User: The target is a BolA-like protein from leotiomyceta.

Target sequence: MAETEPVPTSGVTEHTITTLLQKPATEGGLGEGTKVVKFGDDSGGCGQMLNATIVSESFQGKRSLARHKLVNSALKTDIAKIHAWTATCYTPEEWEKKQTASS

Starting minibinder sequence: SEEAVIREIEDAVAKMGIGELNAVQDRILDLASEAEKAGVKLDYERIFRRVERVIRKNFSGADRAEAINAFRTFFRRLAND

A model of the two together, with the target as the first chain:
């Protein structure tokens, strides 16, 4: 088995995900200030079970359900190419507090 | 009612293949959204336990483990309000 991370067969990467998320809301994204602060592959590098931690001001005032609907809507074309997608959604303020509590 | 929503979720998971986790999770988001509009409160930890039973029945091996982990994470994040 190859020891290097293969190119994902899905074509979905941190870059493609970030590009979609950073589109303005009028184009279905979450806004240019949106960041992917963590990105992982639960499928051992096969690119089929992806996860990310996403920080966006667009989550402000929204409950978890609404946040996940926004993310899945923005990523619809990429999510369709893979088996599983998991997001953790923070506002910038929430992310900063999370980082402070971890320290 | 919450139980009616849970049964729809269980049915979606019961029909699911391993390549359909995202589609089923998206369906669950829609079901949960409709329930909230109707004033129905959802206990996502309890719903996960119901979904876990369905997954354990329908999947085995690595597929079972990956599906359980994916849905555990999914429902935990929805509960985080």
């Amino acid at each position: 088995m190859a020891e290097t991370e293969p190119v994902p067969t899905s074509g979905v990467t941190e870059h493609t995900i970030t590009t979609l998320l950073q589109k303005p809301a009028t184009e279905g994204g979450l806004g240019e200030g949106t960041k992917v602060v963590k990105f992982g592959d639960d499928s051992g590098g096969c690119g089929q079970m992806l996860n990310a931690t996403i920080v966006s001001e667009s989550f402000q005032g929204k409950r978890s359900l609404a946040r996940h609907k926004l993310v899945n809507s923005a990523l619809k074309t990429d999510i369709a190419k893979i088996h599983a997608w998991t997001a953790t959604c923070y506002t910038p303020e929430e992310w900063e507090k999370k980082q402070t509590a971890s320290s | 009612s919450e139980e009616a929503v849970i049964r729809e979720i269980e049915d979606a998971v019961a029909k699911m293949g391993i390549g359909e986790l995202n589609a089923v999770q998206d369906r669950i988001l829609d079901l949960a959204s409709e329930a909230e509009k109707a004033g129905v409160k959802l206990d996502y930890e309890r719903i996960f336990r119901r979904v876990e039973r369905v997954i354990r029945k329908n999947f085995s091996g690595a597929d079972r483990a990956e599906a359980i982990n994916a849905f555990r994470t999914f429902f935990r994040r929805l509960a985080n309000d």

Advisor: All structures here are computed, and every effect on binding is a prediction from a model's assessment of the interface, not a measurement.

User: What does Ala70Phe, in the binder's fourth helix, do?

Advisor: Predicted affinity rises sharply. Alanine has no steady contact with the target, whereas phenylalanine packs against Ala84 and Thr86 on a target strand, probably covering surface that a methyl group cannot reach. Other contacts shift too: binder Leu21 settles against target His83, and binder Gln25 gains hydrogen bonds to target Asn72 and the Trp85 backbone. This becomes the working design.

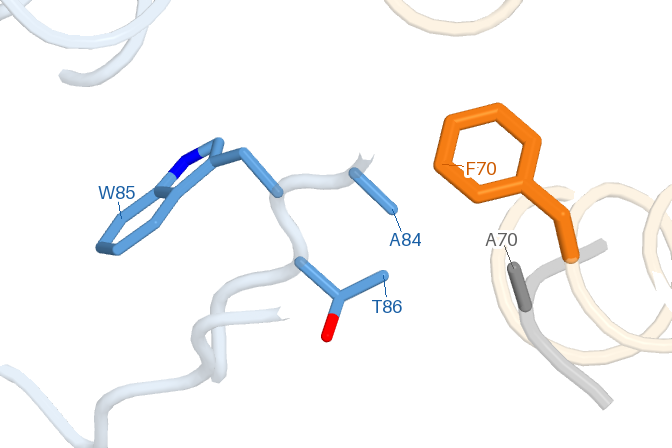
Ala70Phe beside target Ala84, Trp85 and Thr86, with the old side chain in gray, the new one in orange and target residues in blue. These views use one predicted model apiece and draw its polar contacts as dashes; the text counts only contacts that most of the models share.

User: What about adding Glu20Gln in a loop and Arg77Glu in the fourth helix?

Advisor: The pair is predicted to bind more tightly. Binder position 20 makes no lasting contact either way. Arg77 hydrogen-bonds to target Thr86 and the Ala87 backbone; Glu77 instead packs against Thr88 and hydrogen-bonds to it, while keeping the backbone bond to target Ser64. A carboxylate suits a threonine hydroxyl, but this step cannot separate the two mutations. Both enter the working design.

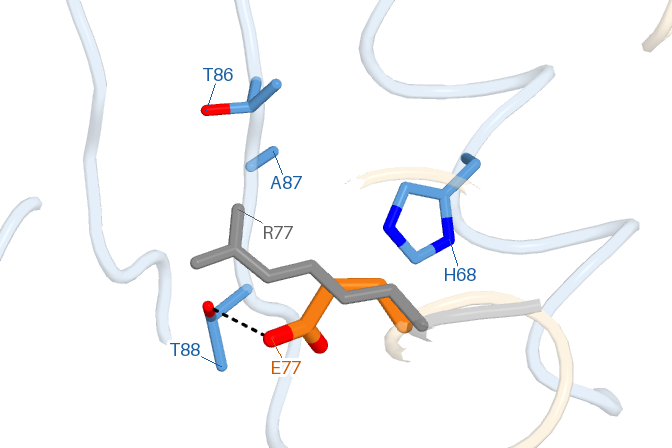
Arg77Glu with target His68, Thr86, Ala87 and Thr88.

User: How do Leu21Asn and Leu78Gln fare together?

Advisor: Predicted binding is much weaker. In the binder's second helix, Leu21 rests on target His83, which asparagine only grazes. In the fourth, Leu78 packs against Leu65 and His68 on a target helix, and glutamine trades that for a hydrogen bond to target Ser64. Polar amides seem poor substitutes for this nonpolar packing, though either mutation could account for the drop. Neither is kept.

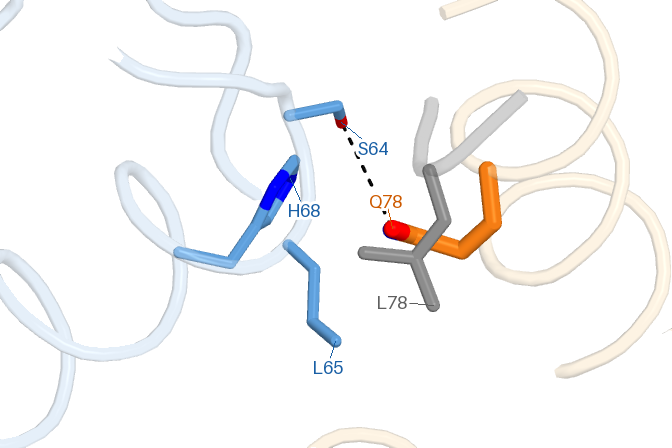
Leu78Gln with target Ser64, Leu65 and His68.

User: And Glu36Asp, in the second helix, with Leu78Val?

Advisor: Predicted affinity falls, so the working design stays as it is. Both mutations preserve the chemistry but shorten the side chain. Asp36 keeps the salt bridge to target Arg63 and loses the packing on target Leu65. Val78 still touches Leu65 but no longer meets target His68. Reach appears to matter at one or both positions.

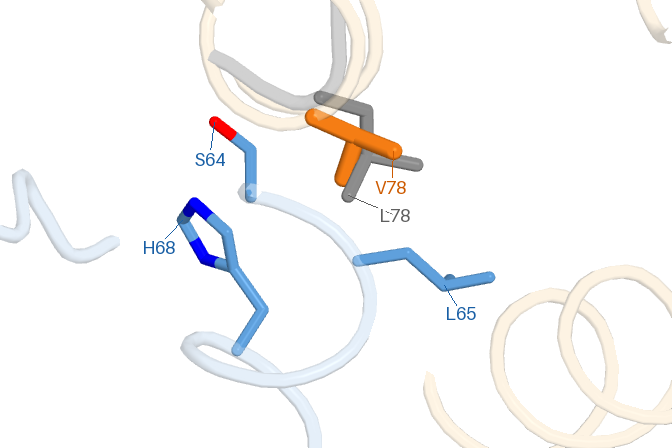
Leu78Val with target Ser64, Leu65 and His68.

User: What happens with Gln25Leu, also in the second helix?

Advisor: This variant is predicted to bind far more weakly. Gln25 links the target's helix and strand through hydrogen bonds to Asn72 and the backbone of Trp85. Leucine can form neither and only brushes Asn72, which suggests that this spot needs a polar group. Gln25 stays.

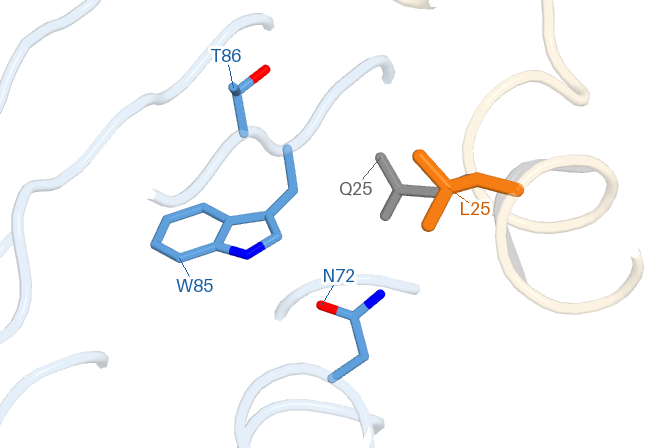
Gln25Leu with target Asn72, Trp85 and Thr86.

User: Does Ala65Lys, in the binder's fourth helix, make a difference?

Advisor: Predicted binding is about the same. Neither side chain holds a contact with the target, so the added charge presumably has nothing to act on. The mutation is not adopted.

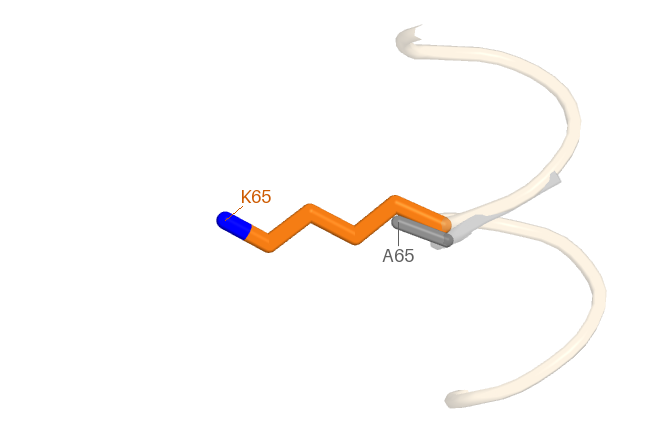
Ala65Lys, with no target residue near enough to be drawn.

User: What about Asp26Phe, in the second helix?

Advisor: Predicted affinity hardly moves. Aspartate has no stable partner, while phenylalanine packs against target Asn72, Lys76 and Ile79. The contacts don't explain why this brings no gain, but they show that touching more of the target is not always enough. The working design keeps Asp26.

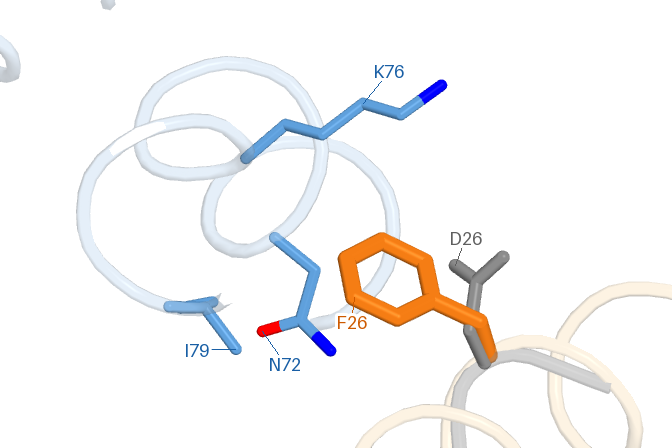
Asp26Phe with target Asn72, Lys76 and Ile79.

User: And Glu8Ala in the first helix, with Asp43Ser in a loop?

Advisor: There is no appreciable change in predicted binding. Both binder positions lack steady target contacts before and after, so removing their negative charges seems to matter little. Neither mutation is carried forward.

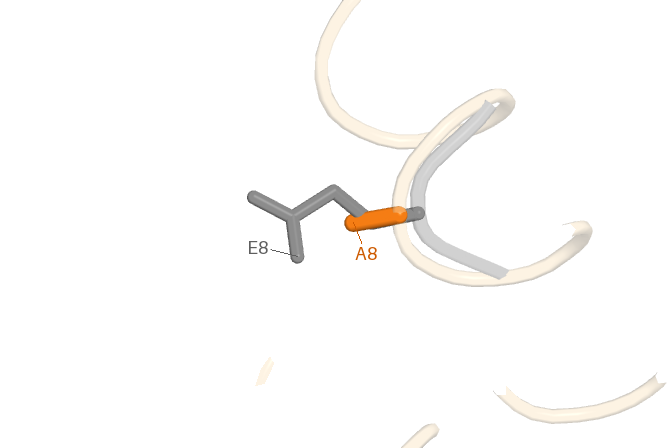
Glu8Ala, with no target residue close enough to show.

User: How does Glu66Tyr, in the fourth helix, turn out?

Advisor: Predicted affinity falls steeply. Glu66 packs against target Met49 and His83 and hydrogen-bonds to that histidine. Tyrosine keeps Met49 and picks up packing and a hydrogen bond with target Asp42, but leaves His83. Binder Leu21 also loses its packing on His83, and Phe70 slips off target Thr86. The new partner apparently cannot make up for these losses, and Glu66 stays.

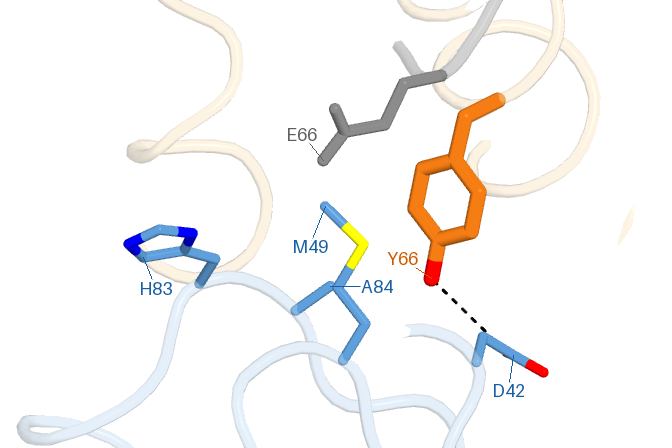
Glu66Tyr with target Asp42, Met49, His83 and Ala84.

User: What does Glu77Val do?

Advisor: It leaves predicted binding much weaker. Valine packs against target His68, but the hydrogen bond and packing with target Thr88 disappear, as does the backbone bond to target Ser64. A short, branched, nonpolar side chain probably cannot replace a long polar one here, and it is also less favorable in a helix. The working design retains Glu77.

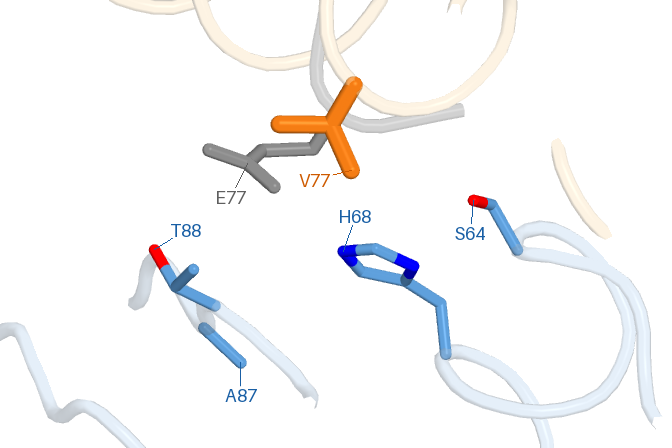
Glu77Val with target Ser64, His68, Ala87 and Thr88.

User: What if Asp26Phe and Ala65Lys are combined?

Advisor: Predicted affinity is essentially level, as it is for each alone. Phe26 again lies against target Asn72, Lys76 and Ile79, and the binder's Lys65 finds no regular partner. The pair is left out.

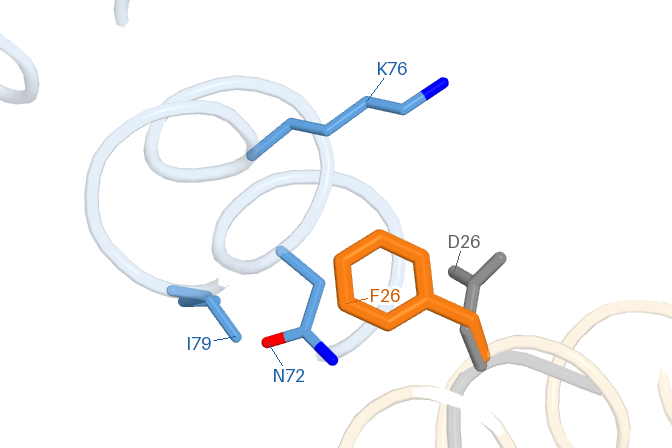
Asp26Phe, from the paired variant, with target Asn72, Lys76 and Ile79.

User: And Glu66Gln?

Advisor: The design is predicted to bind more weakly. Glutamine is nearly the same shape as glutamate and still packs against target Met49, yet it loses both the hydrogen bond and the packing with target His83. Binder Leu21 comes off His83 as well. With size preserved, the likely explanation is that the histidine prefers a charged carboxylate to a neutral amide. Glu66 remains.

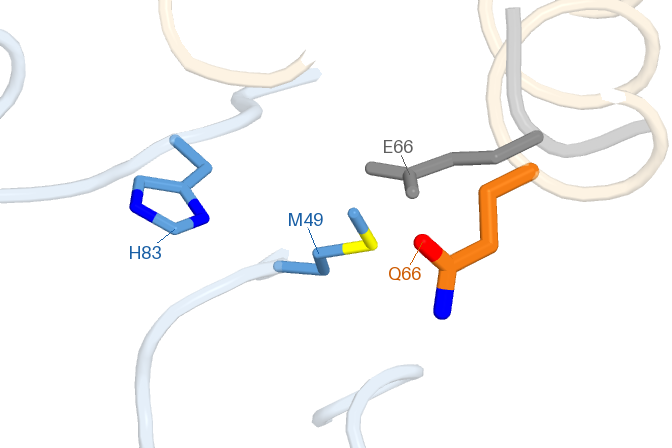
Glu66Gln with target Met49 and His83.

User: How about Glu8Ala with Ala65Lys?

Advisor: Predicted binding is practically unchanged. Neither binder position engages the target with its old or new side chain, in line with the earlier steps at these sites. The working design is unaltered.

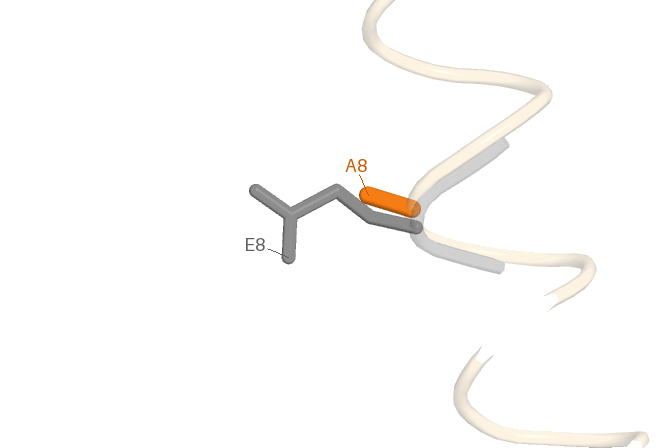
Glu8Ala, from the variant with Ala65Lys, with no target residue in drawing range.

User: What comes of Gly19Ala, in a loop, together with Glu66Ile?

Advisor: Predicted affinity falls a long way. Ala19 packs against target His83, which glycine only skims. Ile66 keeps target Met49 but cannot hydrogen-bond to His83 and no longer touches it, and binder Leu21 loses that contact too. This fits the other substitutions at position 66, although Gly19Ala may contribute. Both are dropped.

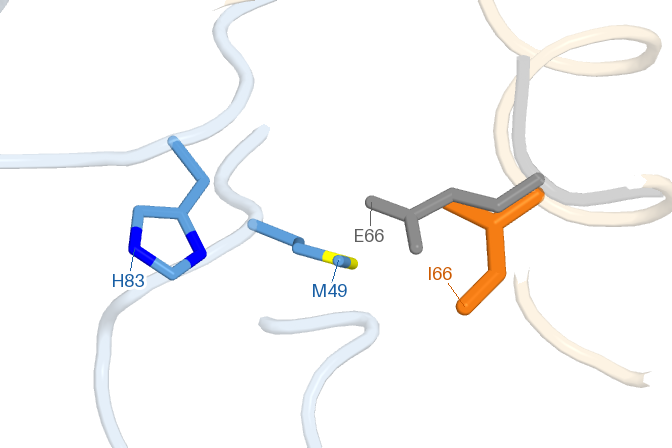
Glu66Ile with target Met49 and His83.

User: What about Leu29Glu, in the second helix?

Advisor: Predicted binding is far weaker. Leu29 lies against His68, Lys69 and Asn72 on the target helix. The variant yields no reliable bound structure, so the glutamate's contacts are unknown. A plausible reading is that burying a charge in this packed spot is costly, even with a lysine nearby. Leu29 stays.

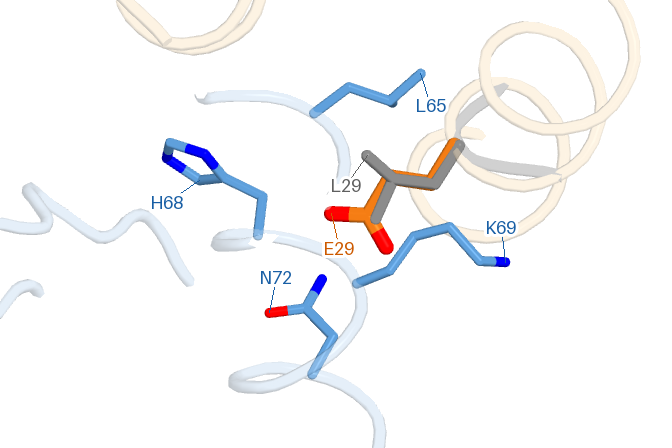
Leu29Glu laid onto the working design's pose, with target Leu65, His68, Lys69 and Asn72.

User: And Glu66Asp with Leu78Ala?

Advisor: This pair is predicted to bind much more weakly and is not kept. Asp66 retains the charge and the contact with target Met49 but loses target His83, perhaps because it is too short. Ala78 touches target Leu65 but not His68. Binder Ala32 and Glu36 also leave Leu65, while binder Tyr44 and Phe74 move against it. The loss cannot be assigned to either mutation alone.

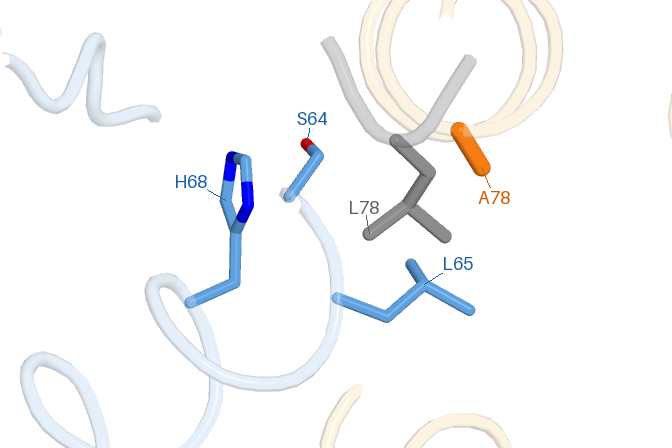
Leu78Ala with target Ser64, Leu65 and His68.

User: How does Gly19Asp do alongside Tyr44Gln, in the third helix?

Advisor: Predicted affinity falls. Asp19, like glycine, has only a glancing contact with target His83, and Gln44 loses the tyrosine's faint touch on target Leu65. These small differences explain little. The effect may be indirect, since binder Glu66 stops packing on His83 and Phe70 leaves target Thr86. Neither mutation joins the working design.

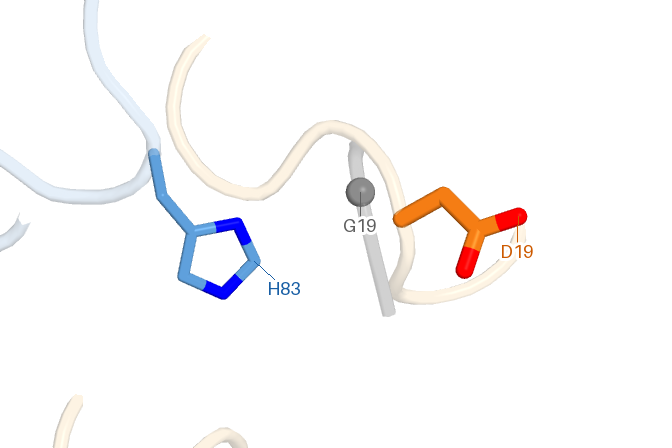
Gly19Asp with target His83.

User: What does Asn22Trp, in the second helix, do?

Advisor: It brings a large drop in predicted affinity. Asn22 hydrogen-bonds to the backbone of target Ile79, Ile82 and Trp85, and packs against Ile79 and Ala84. Tryptophan packs against target Ile79 and Ala80 but makes none of those bonds, and binder Leu21 and Glu66 both lose His83. A small amide seems to fit this stretch of backbone in a way that a bulky ring cannot. Asn22 stays.

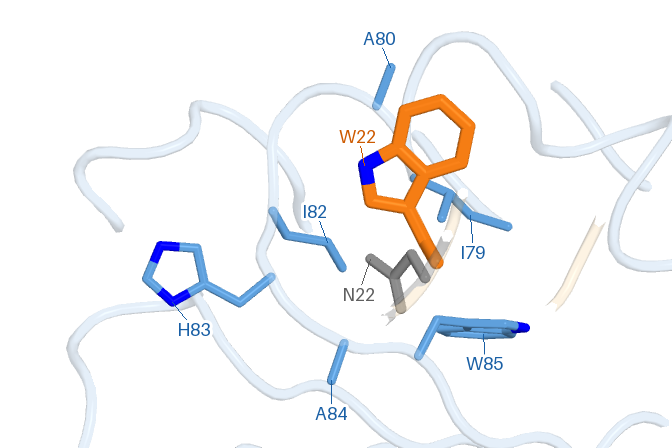
Asn22Trp with target Ile79, Ala80, Ile82, His83, Ala84 and Trp85.

User: Which design comes out best overall?

Advisor: The working design carrying Glu20Gln, Ala70Phe and Arg77Glu. It is predicted to bind far more tightly than the start, and its interface is modelled with confidence.

Its sequence: SEEAVIREIEDAVAKMGIGQLNAVQDRILDLASEAEKAGVKLDYERIFRRVERVIRKNFSGADRAEAINFFRTFFRELAND

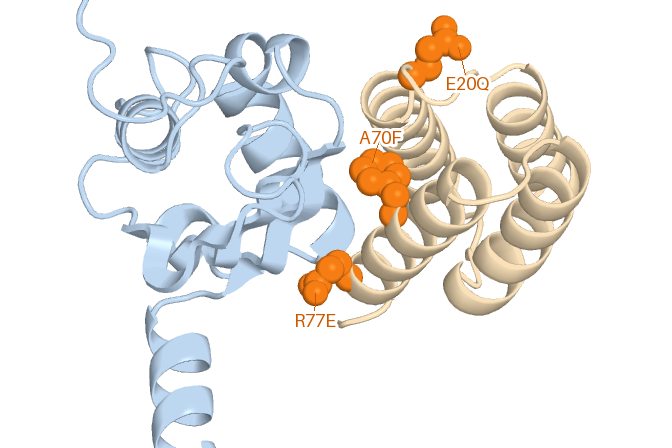
The whole final complex, with the target in pale blue, the binder in pale orange and side chains that differ from the start as orange spheres.

User: What does this target want from a binder?

Advisor: The predictions favor a mix of nonpolar packing and precisely placed polar groups on the binder's second and fourth helices.

For packing, they favor phenylalanine at binder position 70, over target Ala84 and Thr86, and leucine at 29, against the target helix. Leucines at 21, on target His83, and 78, on target Leu65 and His68, also look worth keeping, though they are only changed in paired mutations.

Among the binder's polar residues, they favor Asn22 for the target backbone, Gln25 to link target Asn72 and Trp85, Glu66 for target His83 and Glu77 for target Thr88. Salt bridges complete the modelled interface, from binder Asp30 to target Lys69 and from binder Glu36 and Asp81 to target Arg63.

They disfavor replacing those hydrogen-bonding groups with hydrophobic ones, putting a negative charge at 29, or losing the carboxylate at 66. Shortening interface side chains also appears costly. The mutations tried at binder positions 8, 26, 43 and 65 offer no predicted gain, even where they add contacts.